# Antibody substitutions against an Adlercreutzia DUF3791 protein

The target is a DUF3791 domain-containing protein from Adlercreutzia, possibly a single domain of it. The binder is an antibody Fv.

Target sequence: MAKSPEQLSVLLGTATLPGLFERLGFTEPCQIEEFYASNFYELLRNPDSGLWHLSSAALADLYRQEVERGFFDDPEEQS

Starting design: VH: QITLKESGPTLVKPTQTLTLTCTFSGFSLSTIGLEVSWIRQPPGKALEWLASIFYSDYKDYNPSLKSRLTVTKDTSKNQVVLTMTNMDPVDTATYYCARTYRGGFDYWGQGTLVTVSS VL: DIQMTQSPSSLSTSVGDRVTITCRASQDIIINLAWYQQKPGKAPKLLIYDASNLQSGVASRFSGSGSGTDFTFTISSLQPEDVATYFCQQDFSILPTFGQGTKLEIK

Folding the sequences together gives this model.
């Protein structure tokens, strides 16, 4: 199921990101700002990355990796 | 085909530690984005999530039970192990392991009834 | 904690009837809701994820709808094999929680 960048932006803003931020425990605006500036978010918003198919729990796990290690495991590279 | 199966004791005494093993096949916990969870169901009551362990070895625990729970995995054996300390009769339930993908528990083991009594 | 309340607690109806079950979350969970079927002595079976998406291999008579706090599960035409308990589960927070279930029987 392909999505345009505009369709994906709406899906992320209304369905995916609120649950993701909840799971990540964001309480400060700076945490949200850091997320939007991250390489993770840049790939998540790209329809071709395939990340938008993952659950909020899986996305949270991957984002925590980027925060800890500076990179995250890309599902597209493994499968 | 994907299967999961719980194994361990079916009867424990109060204060004892319960150890359950989930052995699964048809998928690996090395697959990015997968997690295995433990869920229990007291007789006639709602399901209660206990813990999850991710392919990355990240772990989540039910906050009300966190001090009593430990979850670990052995990816090479396709096993996840739950340990729950200080068992009490209220912990009598059927214990399931399940795979999580896309935000749902899409495959479940058959469950194992664990009875906690003197 | 997010509490999930189902209605009705039990339902008895006829083969071929339309069945509707509702689930209410104590706070906004967007669409992060799943529906399960559980037959006596068996593990739950996932039917619907993300409120409205049918799991692979699940019959098309099952459907889900809703967002926010109010969700609906529908069986368009009840079949004999649909006798079971049905329950919802939210996946919005780090603590997934389940409804108490709706027991469905045939008259």
């Amino acid at each position: 199921m392909a999505k345009s960048p505009e369709q994906l932006s709406v899906l992320l803003g209304t369905a995916t990101l609120p649950g993701l931020f909840e799971r990540l425990g964001f309480t400060e605006p700076c945490q949200i700002e850091e997320f939007y500036a991250s390489n993770f978010y840049e790939l998540l918003r790209n329809p071709d990355s395939g990340l938008w198919h993952l659950s909020s729990a899986a996305l949270a796990d991957l984002y925590r990796q980027e925060v800890e290690r500076g990179f995250f495991d890309d599902p597209e590279e493994q499968s | 085909q994907i299967t999961l199966k719980e194994s361990g004791p079916t009867l424990v005494k109060p204060t004892q530690t319960l150890t359950l093993t989930c052995t699964f096949s048809g998928f690996s916990l090395s697959t990015i984005g997968l997690e295995v969870s433990w869920i229990r169901q007291p007789p006639g009551k709602a399901l209660e999530w206990l813990a999850s362990i991710f392919y990355s070895d990240y772990k989540d625990y039910n906050p009300s039970l966190k001090s009593r729970l430990t979850v670990t995995k052995d990816t090479s054996k396709n096993q996840v192990v739950l340990t729950m300390t200080n068992m009490d009769p209220v912990d009598t339930a059927t214990y399931y392991c399940a795979r999580t993908y896309r935000g749902g528990f899409d495959y479940w083991g058959q469950g194992t009834l664990v009875t906690v009594s003197s | 904690d997010i509490q999930m309340t189902q209605s009705p607690s039990s339902l008895s109806t006829s083969v071929g009837d339309r069945v509707t079950i509702t689930c209410r979350a104590s706070q906004d969970i967007i669409i992060n809701l799943a529906w399960y079927q559980q037959k006596p002595g068996k593990a739950p079976k996932l039917l619907i994820y993300d409120a409205s998406n049918l799991q692979s291999g699940v019959a098309s008579r099952f459907s889900g709808s809703g967002s926010g706090t109010d969700f609906t599960f529908t069986i368009s035409s009840l079949q004999p094999e649909d006798v079971a308990t049905y329950f919802c589960q939210q996946d919005f927070s780090i603590l997934p929680t389940f409804g108490q279930g709706t027991k469905l029987e045939i008259k």

The site is largely helical. The light chain (LC) meets the target from Ala15 to Arg23, and the heavy chain (HC) covers Ala57 to Gln65 and Asp73 to Gln78. Binder positions carry HC or LC, and other numbered residues are the target's. Numbering is sequential along each chain. All structures and binding effects here are computed, not measured.

## The heavy-chain loops and the Arg23 contact

Trial 1 is HC Tyr55→Leu in CDR-H2. The tyrosine rests against Leu62 and Asp73 and hydrogen-bonds to Gln65 and Asp73. Given leucine, the model would expect greatly diminished binding. No reliable pose emerges, plausibly because leucine cannot supply the hydroxyl's hydrogen bonds.

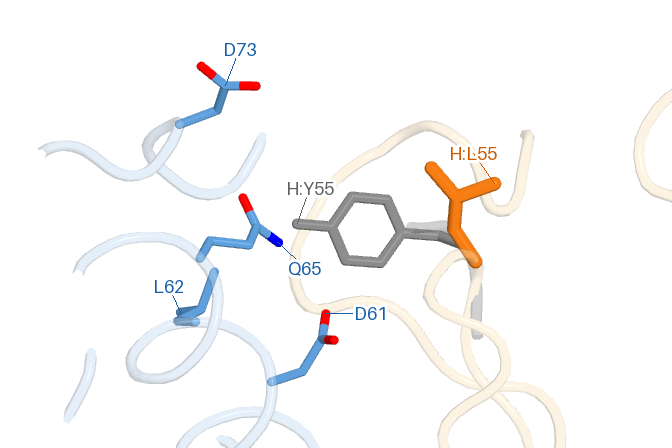
HC Tyr55→Leu beside Leu62, Gln65 and Asp73, with the old side chain gray, the new one orange and target residues blue. Throughout, dashed lines are the polar contacts of just the one model drawn; only those that persist from model to model count as bonds in the text.

Trial 2 is LC Ile94→Val, shortening a CDR-L3 side chain that lies against Arg23. Per the model, this probably leaves recognition intact. Valine still reaches Arg23, so the extra carbon seems dispensable. Isoleucine stays.

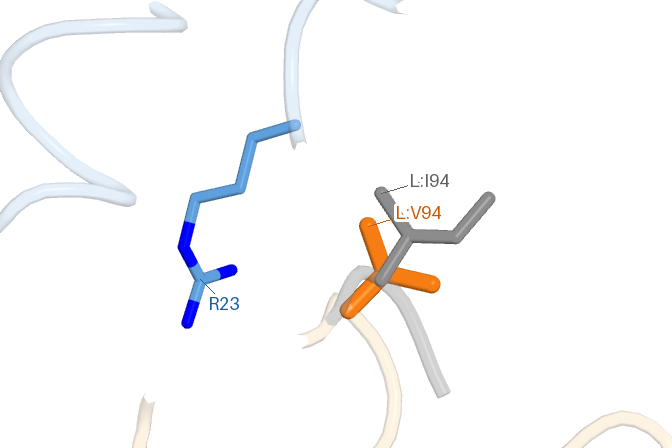
LC Ile94→Val beside Arg23.

Trial 3 is HC Tyr101→Arg in CDR-H3, where tyrosine only grazes Leu54. Swapped into the best design so far, arginine boosts predicted binding and is carried forward. It lies against His53, while neighbouring HC Arg102 gains a hydrogen bond to Thr16 and a backbone pairing with His53. HC Phe54 picks up Ala58, although HC Tyr58 leaves Arg64 and LC Asp91 loses its backbone bond to Arg23. The benefit may come from reseating the loop.

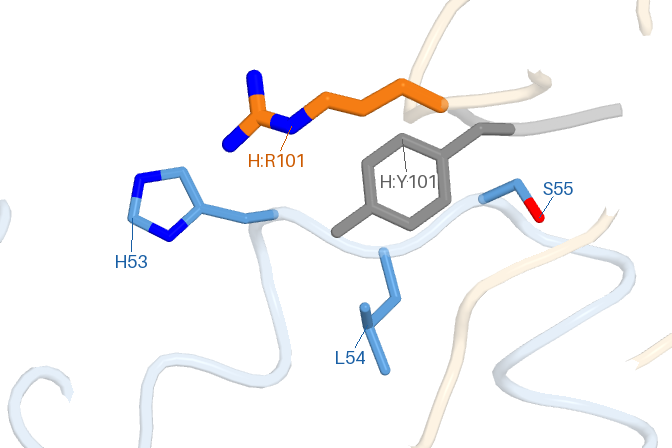
HC Tyr101→Arg near His53, Leu54 and Ser55.

## CDR-H2 and the helix around Asp61

Trial 4 takes HC Phe54, whose ring covers Ala57 and Ala58, to lysine. Predicted verdict: a large loss. The complex has no dependable pose, and the small nonpolar alanine patch probably suits a ring better than a flexible, charged chain.

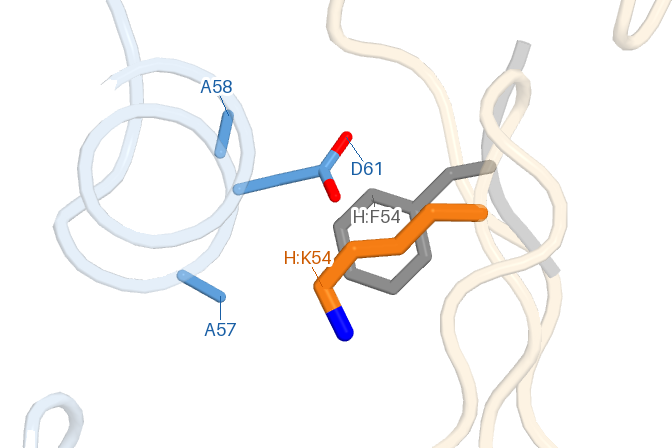
HC Phe54→Lys near Ala57, Ala58 and Asp61.

Trial 5 is HC Ser56→His, replacing a hydrogen-bond partner of Asp61. Given histidine, the model would expect diminished binding. The ring presses on Asp61 and bonds to both Asp61 and Gln65, but HC Tyr55 loses Leu62. The added bulk may disturb that neighbour more than the new bond repays.

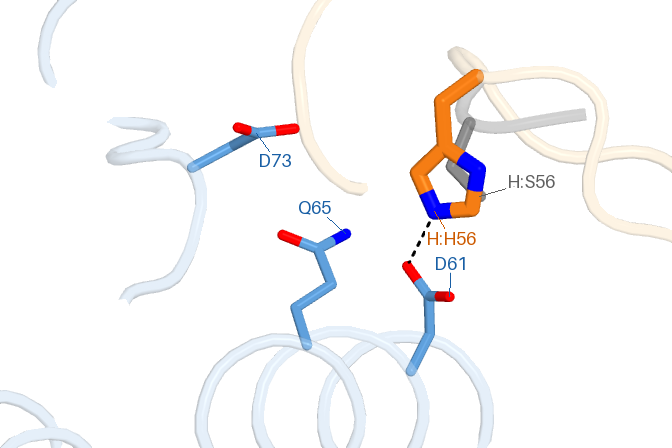
HC Ser56→His near Asp61, Gln65 and Asp73.

Trial 6 repeats HC Tyr55→Leu, now with HC Arg101 present. The tyrosine still engages Leu62, Gln65 and Asp73. Per the model, the substitution probably impairs recognition. Leucine holds no consistent contact, suggesting that hydrophobicity cannot replace tyrosine's reach and polar tip.

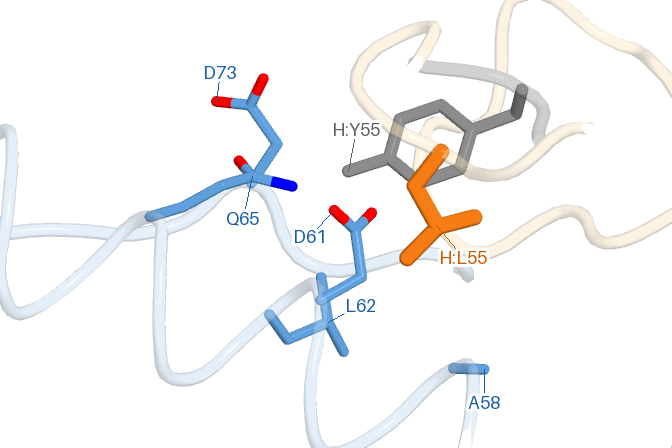
HC Tyr55→Leu near Ala58, Leu62, Gln65 and Asp73.

## CDR-H3 and CDR-L3

Trial 7 is HC Arg102→Lys. The arginine touches Leu11, His53 and Leu54, bonds to Thr16 and pairs backbones with His53. Swapped in, lysine impairs predicted binding. It lies along His53, Leu54 and Ser55 without either hydrogen bond, while HC Tyr58 regains Arg64. A long, charged chain may be costly here when no such bonds compensate.

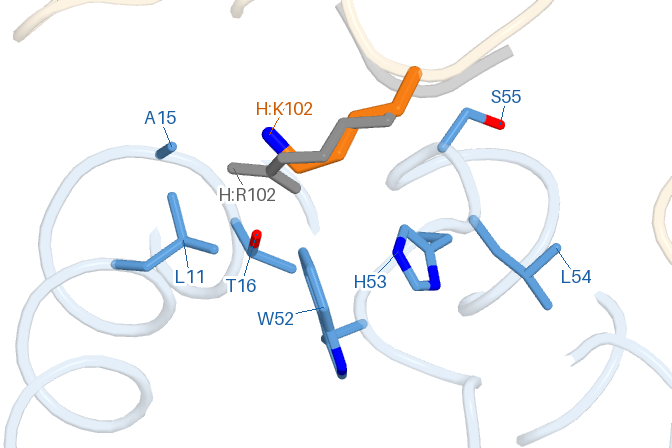
HC Arg102→Lys among Leu11, Thr16, His53, Leu54 and Ser55.

Trial 8 is HC Arg102→Thr, replacing the same arginine with its bonds to Thr16 and His53. Predicted verdict: a gain, carried forward. Threonine touches only His53, but HC Arg101 now settles on Leu54 and pairs backbones with Ser55. HC Tyr58 recovers Arg64, and HC Phe54 gives up Ala58. A compact residue probably lets the loop's main chain fit the target more closely.

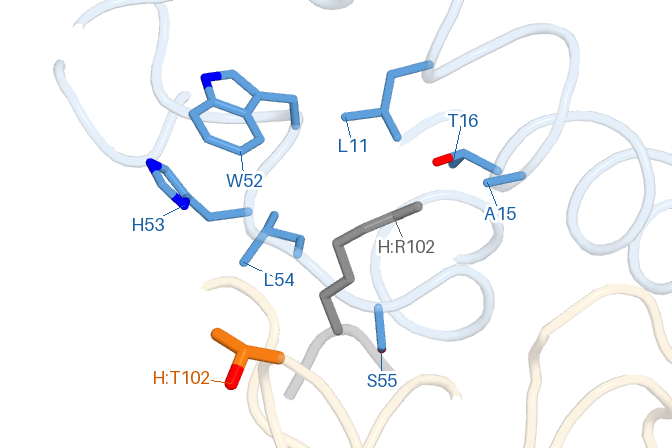
HC Arg102→Thr among Leu11, Thr16, His53, Leu54 and Ser55.

Trial 9 is LC Ile94→Thr, adding polarity where isoleucine meets Arg23. Given threonine, the model would expect essentially unaltered binding. The contact persists, so a modest branched side chain, polar or not, appears sufficient. Isoleucine is retained.

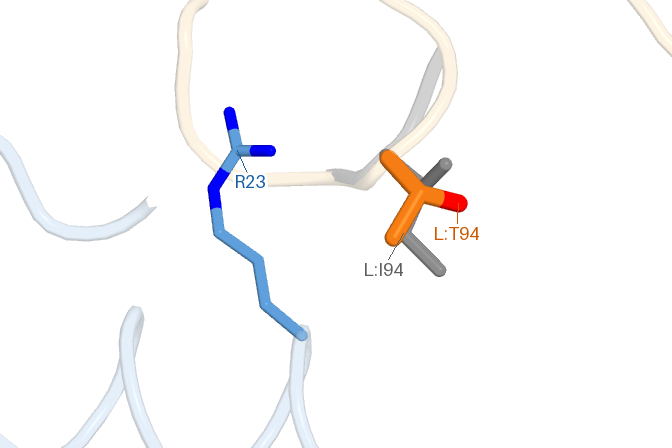
LC Ile94→Thr beside Arg23.

Trial 10 is HC Arg101→Gln. The arginine rests on Leu54 and bonds through its backbone to Ser55. Per the model, glutamine probably impairs recognition. It keeps the same contacts, so these do not explain the result. One possibility is that positive charge helps against a target that is acidic overall.

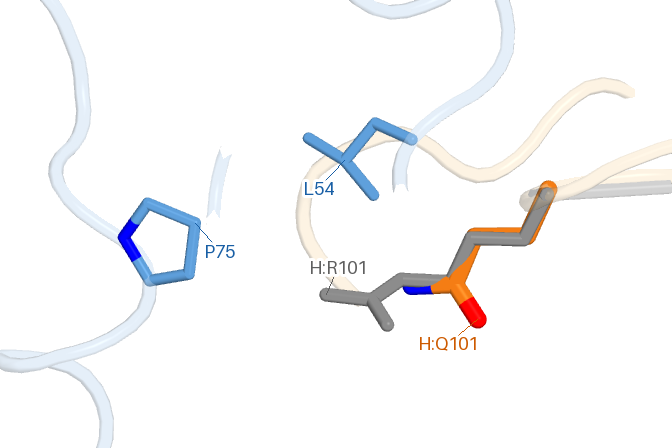
HC Arg101→Gln near Leu54 and Pro75.

## CDR-H1 and CDR-L1

Trial 11 is HC Ile32→Lys in CDR-H1, where isoleucine nestles among Leu62, Asp73, Pro75 and Gln78. Placed in the best design so far, lysine severely impairs predicted binding. No trustworthy pose remains. Despite the acidic residues nearby, this spot seems to need nonpolar packing more than an opposite charge.

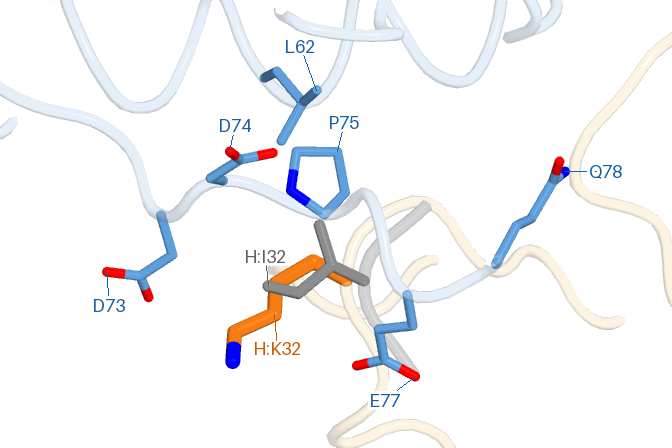
HC Ile32→Lys among Leu62, Asp73, Pro75 and Gln78.

Trial 12 is LC Asn32→Gln in CDR-L1, where asparagine only brushes Ala15 and Ser56. Predicted verdict: a gain, and glutamine is kept. It hydrogen-bonds to Ser56, probably because the extra methylene brings the same amide group within reach.

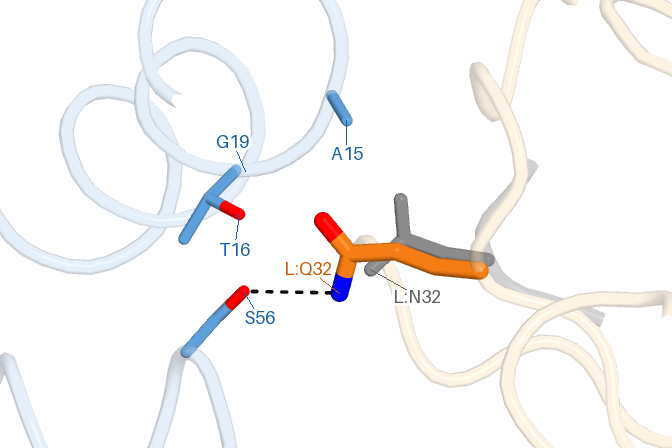
LC Asn32→Gln near Ala15, Thr16, Gly19 and Ser56.

## Around Ser55, Arg64 and Pro18

Trial 13 is HC Thr102→His. In the best design so far, this threonine has a backbone hydrogen bond to Ser55. Given histidine, the model would expect sharply diminished binding. The ring merely skims His53 and Ser55, HC Arg101 loses its Leu54 contact and Ser55 backbone pairing, and LC Gln32 loses Ser56. A rigid, bulky group here apparently unseats contacts on both chains.

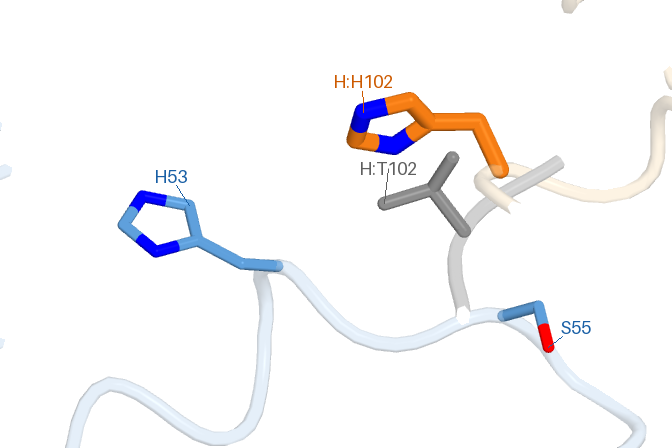
HC Thr102→His beside His53 and Ser55.

Trial 14 is HC Tyr58→Ile in CDR-H2, where tyrosine leans on Arg64. Per the model, this probably impairs recognition severely. Isoleucine sits against Asp61 instead. Its branched, nonpolar bulk may fit poorly beside that carboxylate, though the contacts alone do not account for so large an effect.

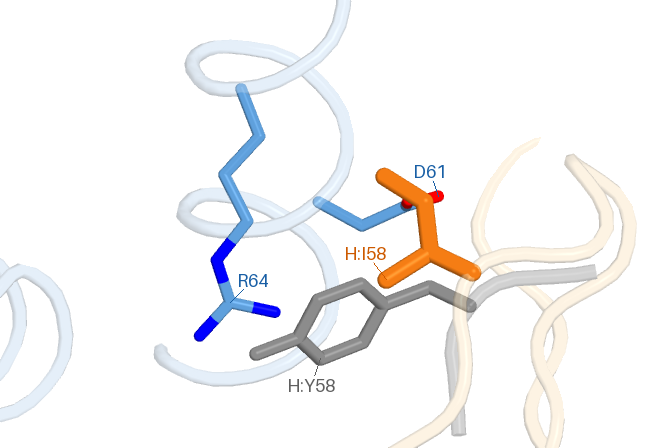
HC Tyr58→Ile near Asp61 and Arg64.

Trial 15 is HC Tyr58→Ala, trimming away the ring that meets Arg64. Swapped in, alanine does not appreciably alter predicted binding, and tyrosine stays. Alanine scarcely reaches Asp61. The Arg64 contact therefore looks optional, and isoleucine's penalty probably comes from what it introduces.

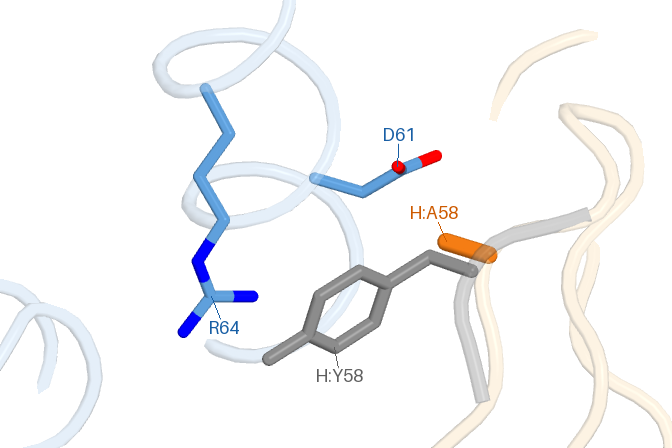
HC Tyr58→Ala near Asp61 and Arg64.

Trial 16 is LC Phe92→His in CDR-L3, where phenylalanine spans Pro18, Gly19 and Glu22. Predicted verdict: a loss. Histidine keeps Pro18 and hydrogen-bonds to Glu22 but no longer covers Gly19. Glycine leaves a flat patch on the helix, and a nonpolar ring across it may be worth more than the new bond.

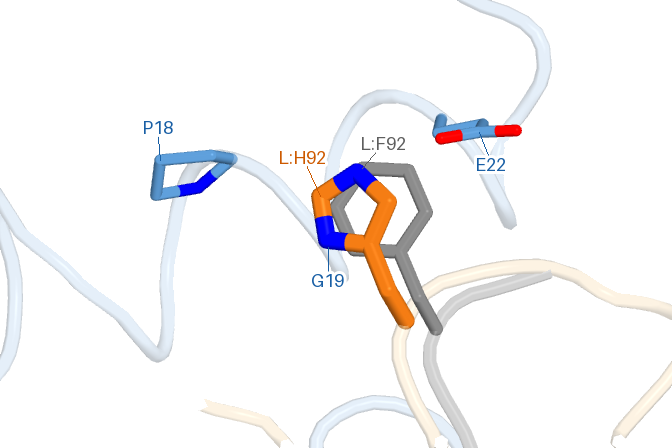
LC Phe92→His beside Pro18, Gly19 and Glu22.

## The whole interface

The best design overall is HC Tyr101→Arg + HC Arg102→Thr + LC Asn32→Gln. It is predicted to bind far better than the start, with moderate confidence in the modelled interface.

Final design: VH: QITLKESGPTLVKPTQTLTLTCTFSGFSLSTIGLEVSWIRQPPGKALEWLASIFYSDYKDYNPSLKSRLTVTKDTSKNQVVLTMTNMDPVDTATYYCARTRTGGFDYWGQGTLVTVSS VL: DIQMTQSPSSLSTSVGDRVTITCRASQDIIIQLAWYQQKPGKAPKLLIYDASNLQSGVASRFSGSGSGTDFTFTISSLQPEDVATYFCQQDFSILPTFGQGTKLEIK

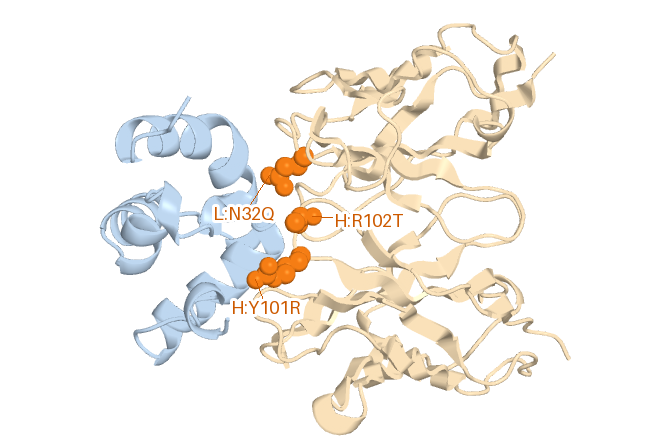
The final complex, with the target pale blue, the binder pale orange and side chains that differ from the start as orange spheres.

The predictions favor nonpolar packing from HC Ile32 near Pro75, HC Phe54 over Ala57 and LC Phe92 across Pro18 and Gly19. They also favor HC Tyr55 bonding to Gln65 and Asp73, with the small HC Ser56 beside it bonding to Asp61. Along the target's Leu54 to Ser56, they prefer arginine at HC 101, a compact threonine at HC 102 that permits backbone hydrogen bonds, and glutamine's reach at LC 32. LC 94 accepts isoleucine, valine or threonine, and HC 58 accepts tyrosine or alanine.

They disfavor lysine at HC 32, 54 or 102, histidine at HC 56, HC 102 or LC 92, leucine at HC 55, isoleucine at HC 58 and glutamine at HC 101. On this surface, a new side-chain hydrogen bond is expected to pay best when it leaves the surrounding packing intact.